The target was a TusC homolog, or possibly one domain of that protein. The site was a stretch of helix and loop beside a strand, where nonpolar side chains lay among acidic ones. The binder was a nanobody (VHH), numbered here sequentially along its chain rather than by an antibody scheme. All structures and binding effects are model predictions, and experiments might show otherwise.

Target sequence: MSKICIINTRPPYGSTAAKDALDTALVSASYDQDTSLLFLGDGIYQLMKGQQPEALPQKNPGAMFQALEMYGIENVLLCLEDMLDRGLQESDLTIPVQLLARKEIGGWLGQQDRVFNF

Starting nanobody sequence: QVQLVESGGGLVQAGGSLRLSCAASGNIRNIIAVGWYRQTPGSQRELVATIIGDDLEDAGNTNYVDSVKGRFTISGDNAKNTVYLQMSSLKPEDTAVYYCNLVQRKSGRPGFYDYWGQGTQVTVSS

The predicted pose of the binder on its target:
Amino acid sequence: MSKICIINTRPPYGSTAAKDALDTALVSASYDQDTSLLFLGDGIYQLMKGQQPEALPQKNPGAMFQALEMYGIENVLLCLEDMLDRGLQESDLTIPVQLLARKEIGGWLGQQDRVFNF
Amino acid sequence: QVQLVESGGGLVQAGGSLRLSCAASGNIRNIIAVGWYRQTPGSQRELVATIIGDDLEDAGNTNYVDSVKGRFTISGDNAKNTVYLQMSSLKPEDTAVYYCNLVQRKSGRPGFYDYWGQGTQVTVSS
Repeated sequence: MSKICIINTRPPYGSTAAKDALDTALVSASYDQDTSLLFLGDGIYQLMKGQQPEALPQKNPGAMFQALEMYGIENVLLCLEDMLDRGLQESDLTIPVQLLARKEIGGWLGQQDRVFNF
Repeated sequence: QVQLVESGGGLVQAGGSLRLSCAASGNIRNIIAVGWYRQTPGSQRELVATIIGDDLEDAGNTNYVDSVKGRFTISGDNAKNTVYLQMSSLKPEDTAVYYCNLVQRKSGRPGFYDYWGQGTQVTVSS
């Protein structure tokens, strides 16, 4: 079982990046890979209530959370400083996340077998 | 539950100084960040300064918004569970309600709590 990290840096619209990242994560999990999602910068807006990635065409506020739960993806991480800089609160997010300080991200990524950046 | 109580706001002339305090009480464990934010009417809440981690006295893990660098200092006292914002060289644009924030990791599961104080008004006259 490989450790796979899918990095999300782009907002939920204006490109296919969010959709491609989610699709890659779901495929990875369907092949029994230990799959994690890491949200950085503007990618954190993909987790806001009222934001839905294009890969989940249903207009359900929890559609991403339901997909991740269905595929058994439990590791969703978010850069602490990027969240604080944008003034986001726990109540703004659609799913529970683990927070990593920016200085911890490099070491955490070093524990992954493969990293895909979107 | 964690309660945050700010104090130290008030009216001050431009160029003056104020020291804000934020006393935290309750179940204060698993802290991952504390900070000060400010908000003016009609604007979104703006980050002012943060300490990252559970050591409120760790000056090496502080961050500031560019507009306050060199003028404001965030610090803390672990024994008192209190966070401070020393504000100097105050400008009229620093006028805002200042809020204290504490971010706490949930125990035994993913997620976090964020707590906010009631806010304290800082008014800088020109």

In the starting model, the binder's CDR1 and CDR2 rested on target Leu80, Glu81 and Leu99, while CDR3 lay across target residues from Met83 to Leu99. The framework reached target Asp85, Gln89 and Lys103. Each step applied one mutation to the baseline, meaning the best design up to that point.

## Step 1: Ala33 to Ile

Changing Ala33 to Ile in CDR1 made predicted affinity fall sharply. The alanine methyl group had rested against target Leu80, whereas the variant could not be placed on the target with confidence. Isoleucine is also nonpolar, but its branched side chain probably needed more room than this spot offered.

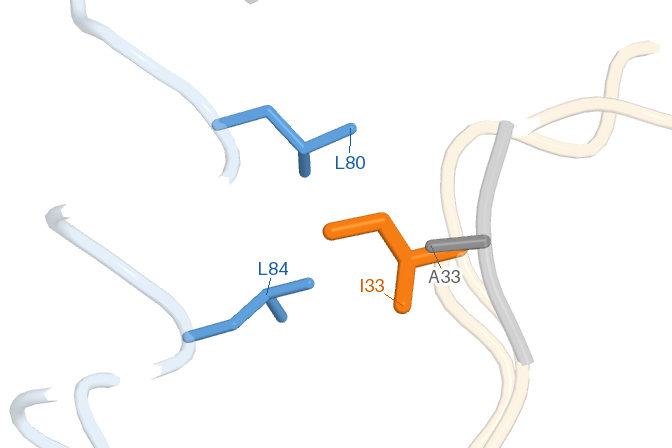
Ala33 to Ile, overlaid on the baseline pose near target Leu80 and Leu84, with the old side chain gray, the new one orange and target residues blue. Each close-up shows one of several predicted models, with close polar atoms joined by dashes; the text counts only contacts that most of the models share.

## Step 2: Asp114 to Ala

Mutating Asp114 to Ala in CDR3 gave a large predicted loss. The aspartate had lain against target Gln89 and formed a hydrogen bond to the backbone of Glu90. Alanine has no side-chain group able to make that bond, which may explain why no reliable binding mode emerged.

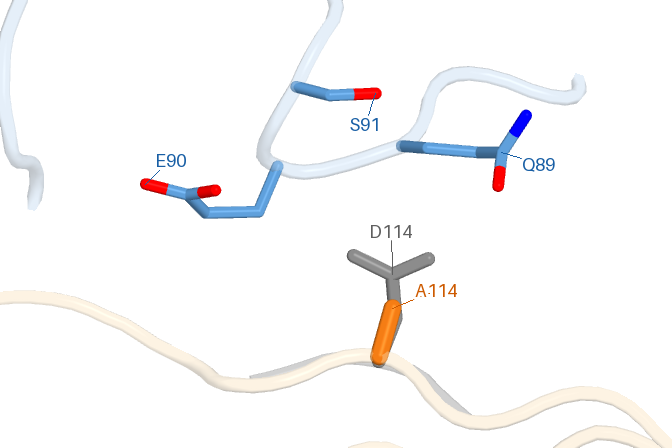
Asp114 to Ala, superimposed on the baseline pose with target Gln89, Glu90 and Ser91.

## Step 3: Lys106 to Arg

With Lys106 changed to Arg in CDR3, predicted affinity rose, and the variant became the baseline. Both side chains only grazed target Glu90, so the contacts did not account for the gain. Arginine keeps the positive charge and spreads it over a broader group, which might suit the neighboring acid, although no salt bridge was seen.

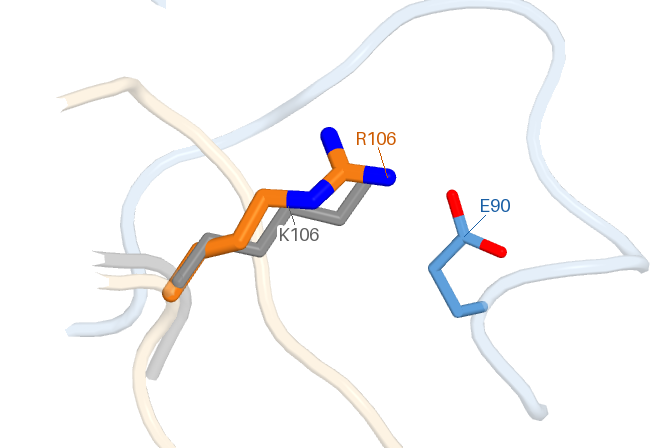
Lys106 to Arg beside target Glu90.

## Step 4: Pro110 to Met

Replacing Pro110 with Met in CDR3 left predicted affinity essentially unchanged. Proline had made marginal contact with target Pro96 and Val97, and the longer methionine settled more fully against both. Any benefit from the added contact may have been offset by the loss of proline's rigidity in the loop. The baseline kept Pro110.

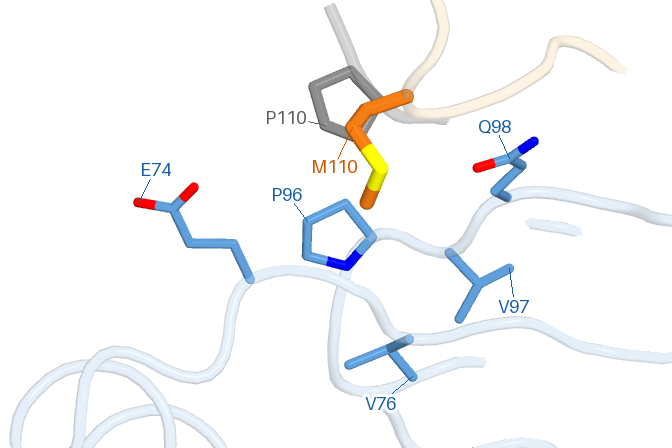
Pro110 to Met among target Glu74, Val76, Pro96, Val97 and Gln98.

## Step 5: Val103 to Lys

The Val103 to Lys variant, altered in CDR3, scored below the baseline. Valine had brushed target Leu84 and Leu99; lysine brushed Leu80, Met83 and Leu99, bringing a charge into nonpolar surroundings.

Elsewhere, binder Arg105 gained a salt bridge to target Glu104, but binder Phe112 lost its packing against Met83 and Leu93, and binder Asp114 lost its packing against Gln89. The lysine appeared to unsettle CDR3 at a cost that the new salt bridge did not repay, and Val103 was retained.

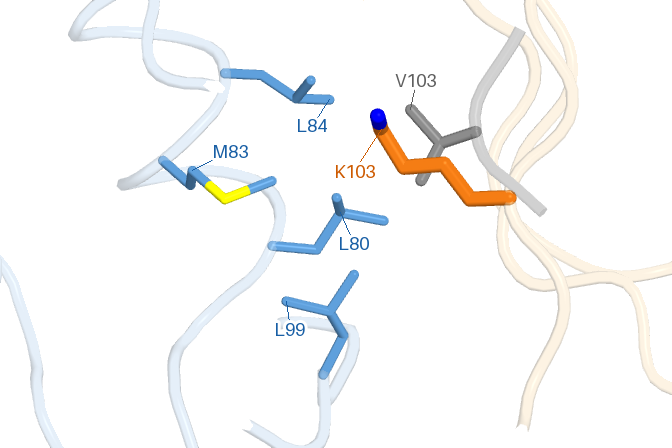
Val103 to Lys with target Leu80, Met83, Leu84 and Leu99.

## Step 6: Phe112 to Leu

The predicted effect of Phe112 to Leu, in CDR3, was strongly negative. The phenyl ring had nestled among target Met83, Glu90, Leu93, Val97 and Leu99, a largely hydrophobic cluster. With leucine, the binder's position became uncertain. A smaller, branched side chain presumably could not fill the space occupied by the flat ring.

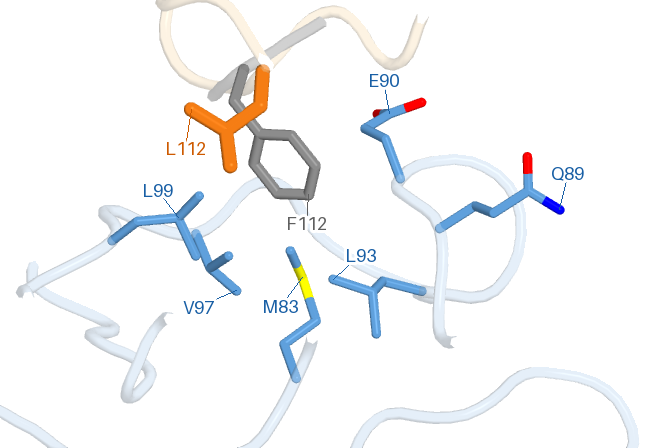
Phe112 to Leu, overlaid on the baseline pose amid target Met83, Gln89, Glu90, Leu93, Val97 and Leu99.

## Step 7: Arg106 to Gln

Predicted affinity fell steeply when Arg106 in CDR3 was changed to Gln. Arginine had only skimmed target Glu90, yet the glutamine variant yielded no dependable pose. So slight a contact did not explain the size of the loss. Because lysine and arginine both supported a modelled complex, positive charge may have mattered here, perhaps through longer-range attraction to the acidic site.

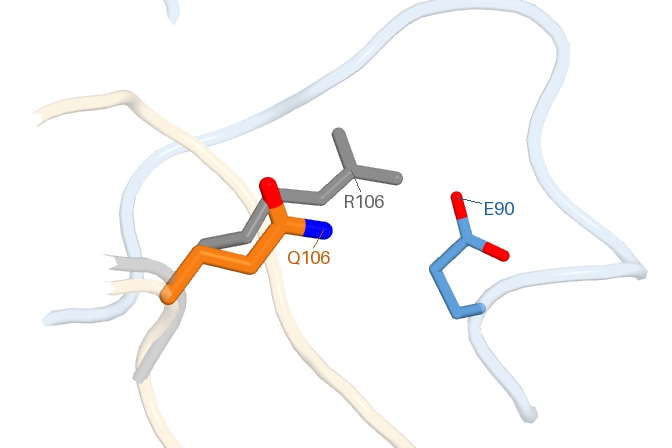
Arg106 to Gln, superimposed on the baseline pose next to target Glu90.

## Step 8: Ala33 to Leu

Substituting Ala33 to Leu in CDR1 produced a large predicted loss. The alanine's close fit against target Leu80 gave way to a complex that could not be modelled confidently. Leucine branches farther from the backbone than isoleucine but fared similarly, suggesting that bulk, more than branching position, was the obstacle.

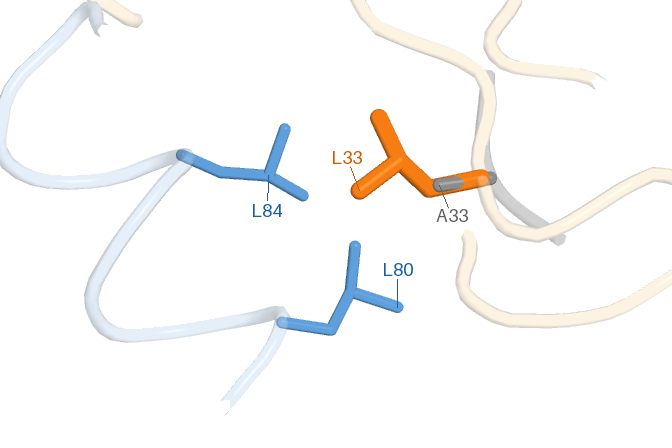
Ala33 to Leu, overlaid on the baseline pose near target Leu80 and Leu84.

## Step 9: Asp114 to His

Asp114 to His, in CDR3, scored far below the baseline. Aspartate's contact with target Gln89 and hydrogen bond to the Glu90 backbone had no counterpart, as the variant lacked a trustworthy pose. Histidine can form hydrogen bonds, but its ring is bulkier and carries no negative charge. Together with the alanine result, this suggested a need for the compact carboxylate.

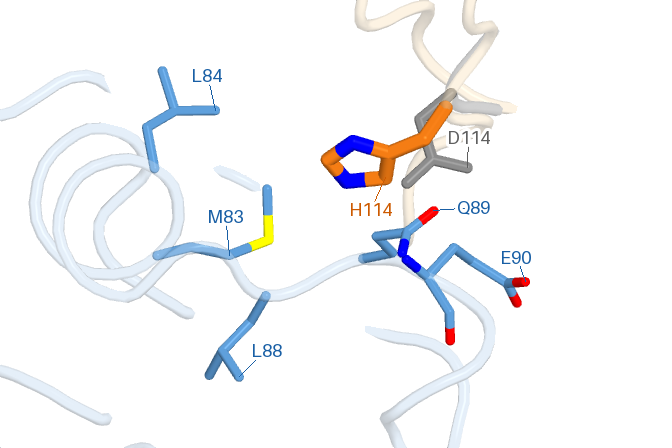
Asp114 to His, superimposed on the baseline pose with target Met83, Leu84, Leu88, Gln89 and Glu90.

## Step 10: Phe112 to Tyr

Changing Phe112 to Tyr in CDR3 had a strongly negative predicted effect. Tyrosine preserved the ring that had sat among target Met83, Leu93, Val97 and Leu99, but no convincing placement was found. Its added hydroxyl may have crowded the cluster or been buried without a hydrogen-bonding partner. Aromatic character alone did not seem sufficient.

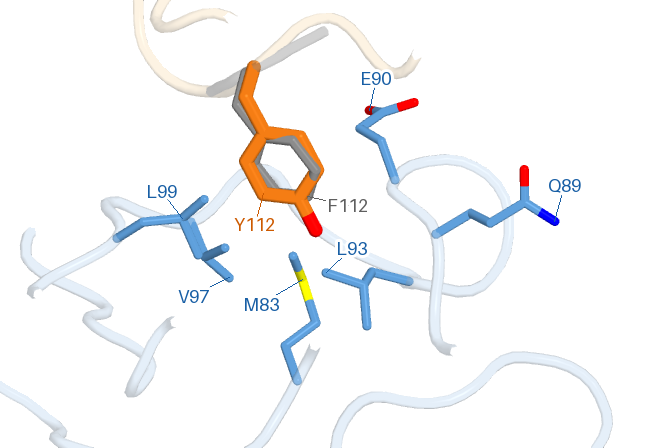
Phe112 to Tyr, overlaid on the baseline pose amid target Met83, Gln89, Glu90, Leu93, Val97 and Leu99.

## Step 11: Thr50 to Met

A large predicted loss followed the Thr50 to Met mutation in CDR2. Threonine had been in light contact with target Leu84, and the methionine variant's binding mode was unresolved. Although methionine is chemically compatible with leucine, its length may have obstructed the approach of the target helix or disturbed the binder's own packing.

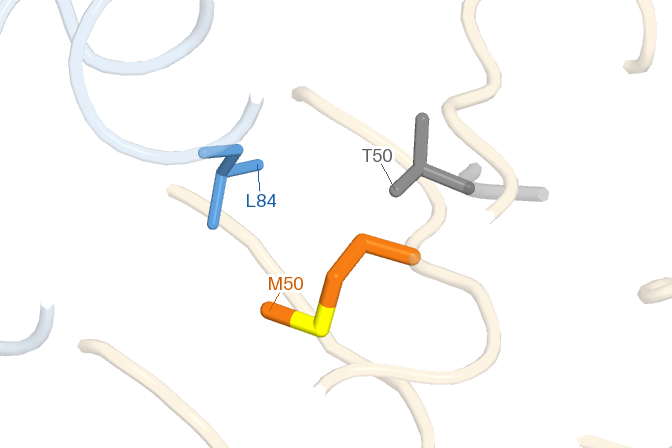
Thr50 to Met beside target Leu84.

## Step 12: Ile32 to Leu

Ile32 to Leu, in CDR1, gave a predicted gain and was carried forward alongside Arg106 as the new baseline. Both residues packed against target Leu99, so the contacts offered no clear reason for the difference. The two are isomers, and moving the branch away from the backbone may have eased the fit or the loop's conformation without adding volume.

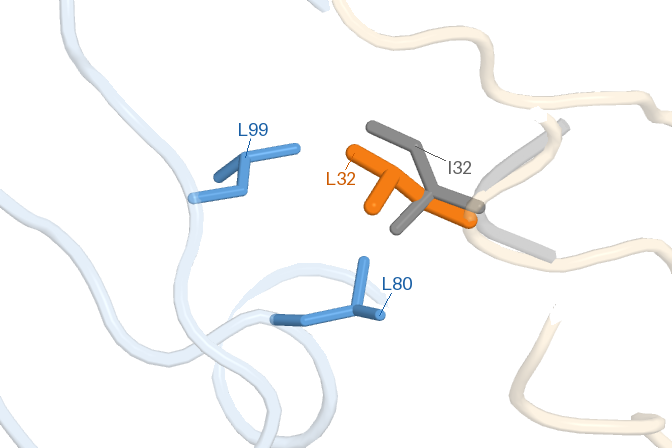
Ile32 to Leu with target Leu80 and Leu99.

## Step 13: Asn101 to Asp

On mutation of Asn101 to Asp in CDR3, predicted affinity fell substantially. Asparagine had sat at the edge of contact with target Leu84, while the aspartate variant had no well-defined pose. Because the two are nearly the same size, charge was the likelier cause. A carboxylate would be poorly solvated beside leucine and could be repelled by the site's acidic residues.

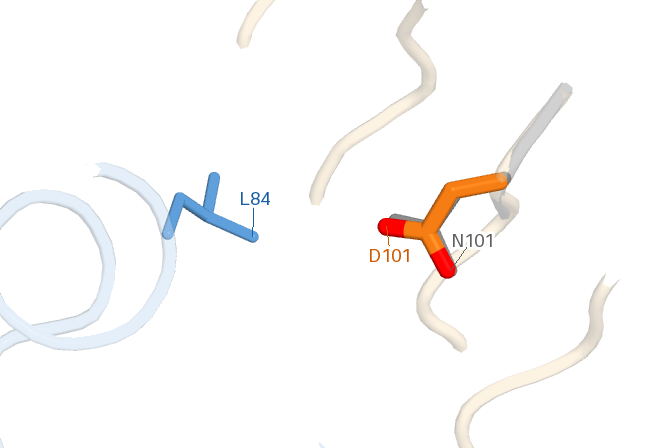
Asn101 to Asp, superimposed on the baseline pose next to target Leu84.

## Step 14: Phe112 to Met

The CDR3 variant Phe112 to Met scored far below the baseline. The ring's contacts with target Met83, Glu90, Leu93, Val97 and Leu99 were not reproduced in any reliable model. Methionine is nonpolar and flexible, but lacks a broad, rigid face. Taken with leucine and tyrosine, it pointed to a space closely matched to an unsubstituted phenyl ring.

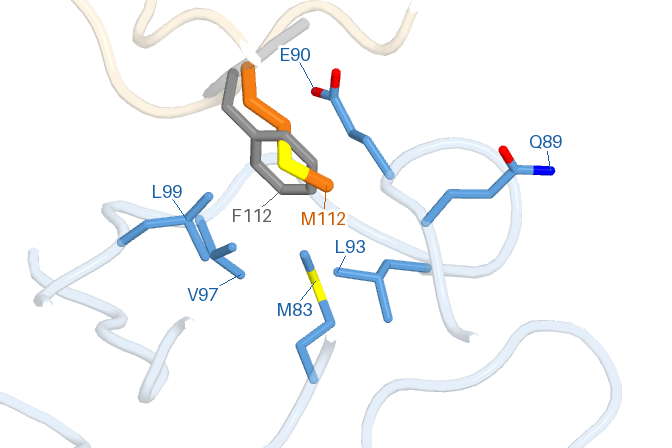
Phe112 to Met among target Met83, Gln89, Glu90, Leu93, Val97 and Leu99.

## Step 15: Leu32 to Phe

For Leu32 to Phe in CDR1, the predicted effect was large and negative. Leucine had rested on target Leu99, whereas the phenylalanine variant could not be positioned with any certainty. Since isoleucine and leucine were both accommodated, the larger, stiffer ring probably exceeded the available room. Leu32 was retained.

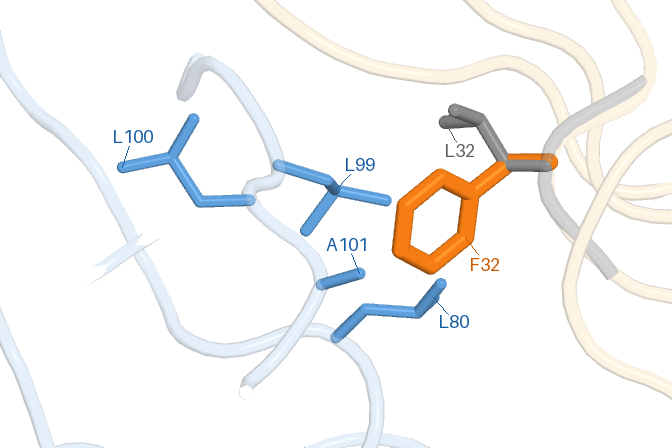
Leu32 to Phe, overlaid on the baseline pose with target Leu80, Leu99, Leu100 and Ala101.

## Final design and site preferences

The best design overall came from step 12 and carried Lys106 to Arg and Ile32 to Leu. Its predicted affinity was far above that of the starting nanobody, and its interface was modelled with confidence.

Final nanobody sequence: QVQLVESGGGLVQAGGSLRLSCAASGNIRNILAVGWYRQTPGSQRELVATIIGDDLEDAGNTNYVDSVKGRFTISGDNAKNTVYLQMSSLKPEDTAVYYCNLVQRRSGRPGFYDYWGQGTQVTVSS

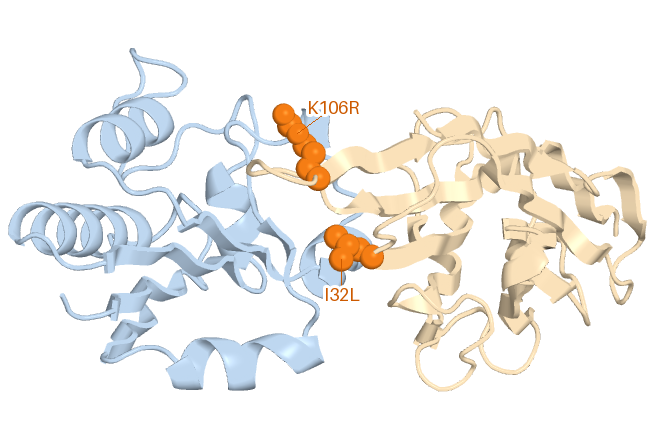
The whole final complex, with the target pale blue, the binder pale orange and the side chains that differ from the start shown as orange spheres.

Several contacts in the final model were never probed by mutation. Binder Tyr37, Gly111 and Trp116 formed hydrogen bonds to the target's Leu84 backbone, Val97 backbone and Gln89, respectively. Binder Leu47 lay against target Asp85, and binder Ile52 against Leu80 and Glu81.

Among the binder positions tested, the predictions favored Phe112 in the target's Met83, Leu93, Val97 and Leu99 cluster, a small Ala33 against Leu80, and a mid-sized aliphatic residue at 32, preferably leucine, against Leu99. They favored Asp114 for its hydrogen bond to the Glu90 backbone, despite the like charge of that side chain nearby, and a positive residue at 106, preferably arginine. Position 110 accepted either proline or methionine. The predictions disfavored extra bulk at 32, 33 and 50, every replacement tried at 112 and 114, loss of charge at 106, and new charges at 101 and 103, next to the target's nonpolar surface.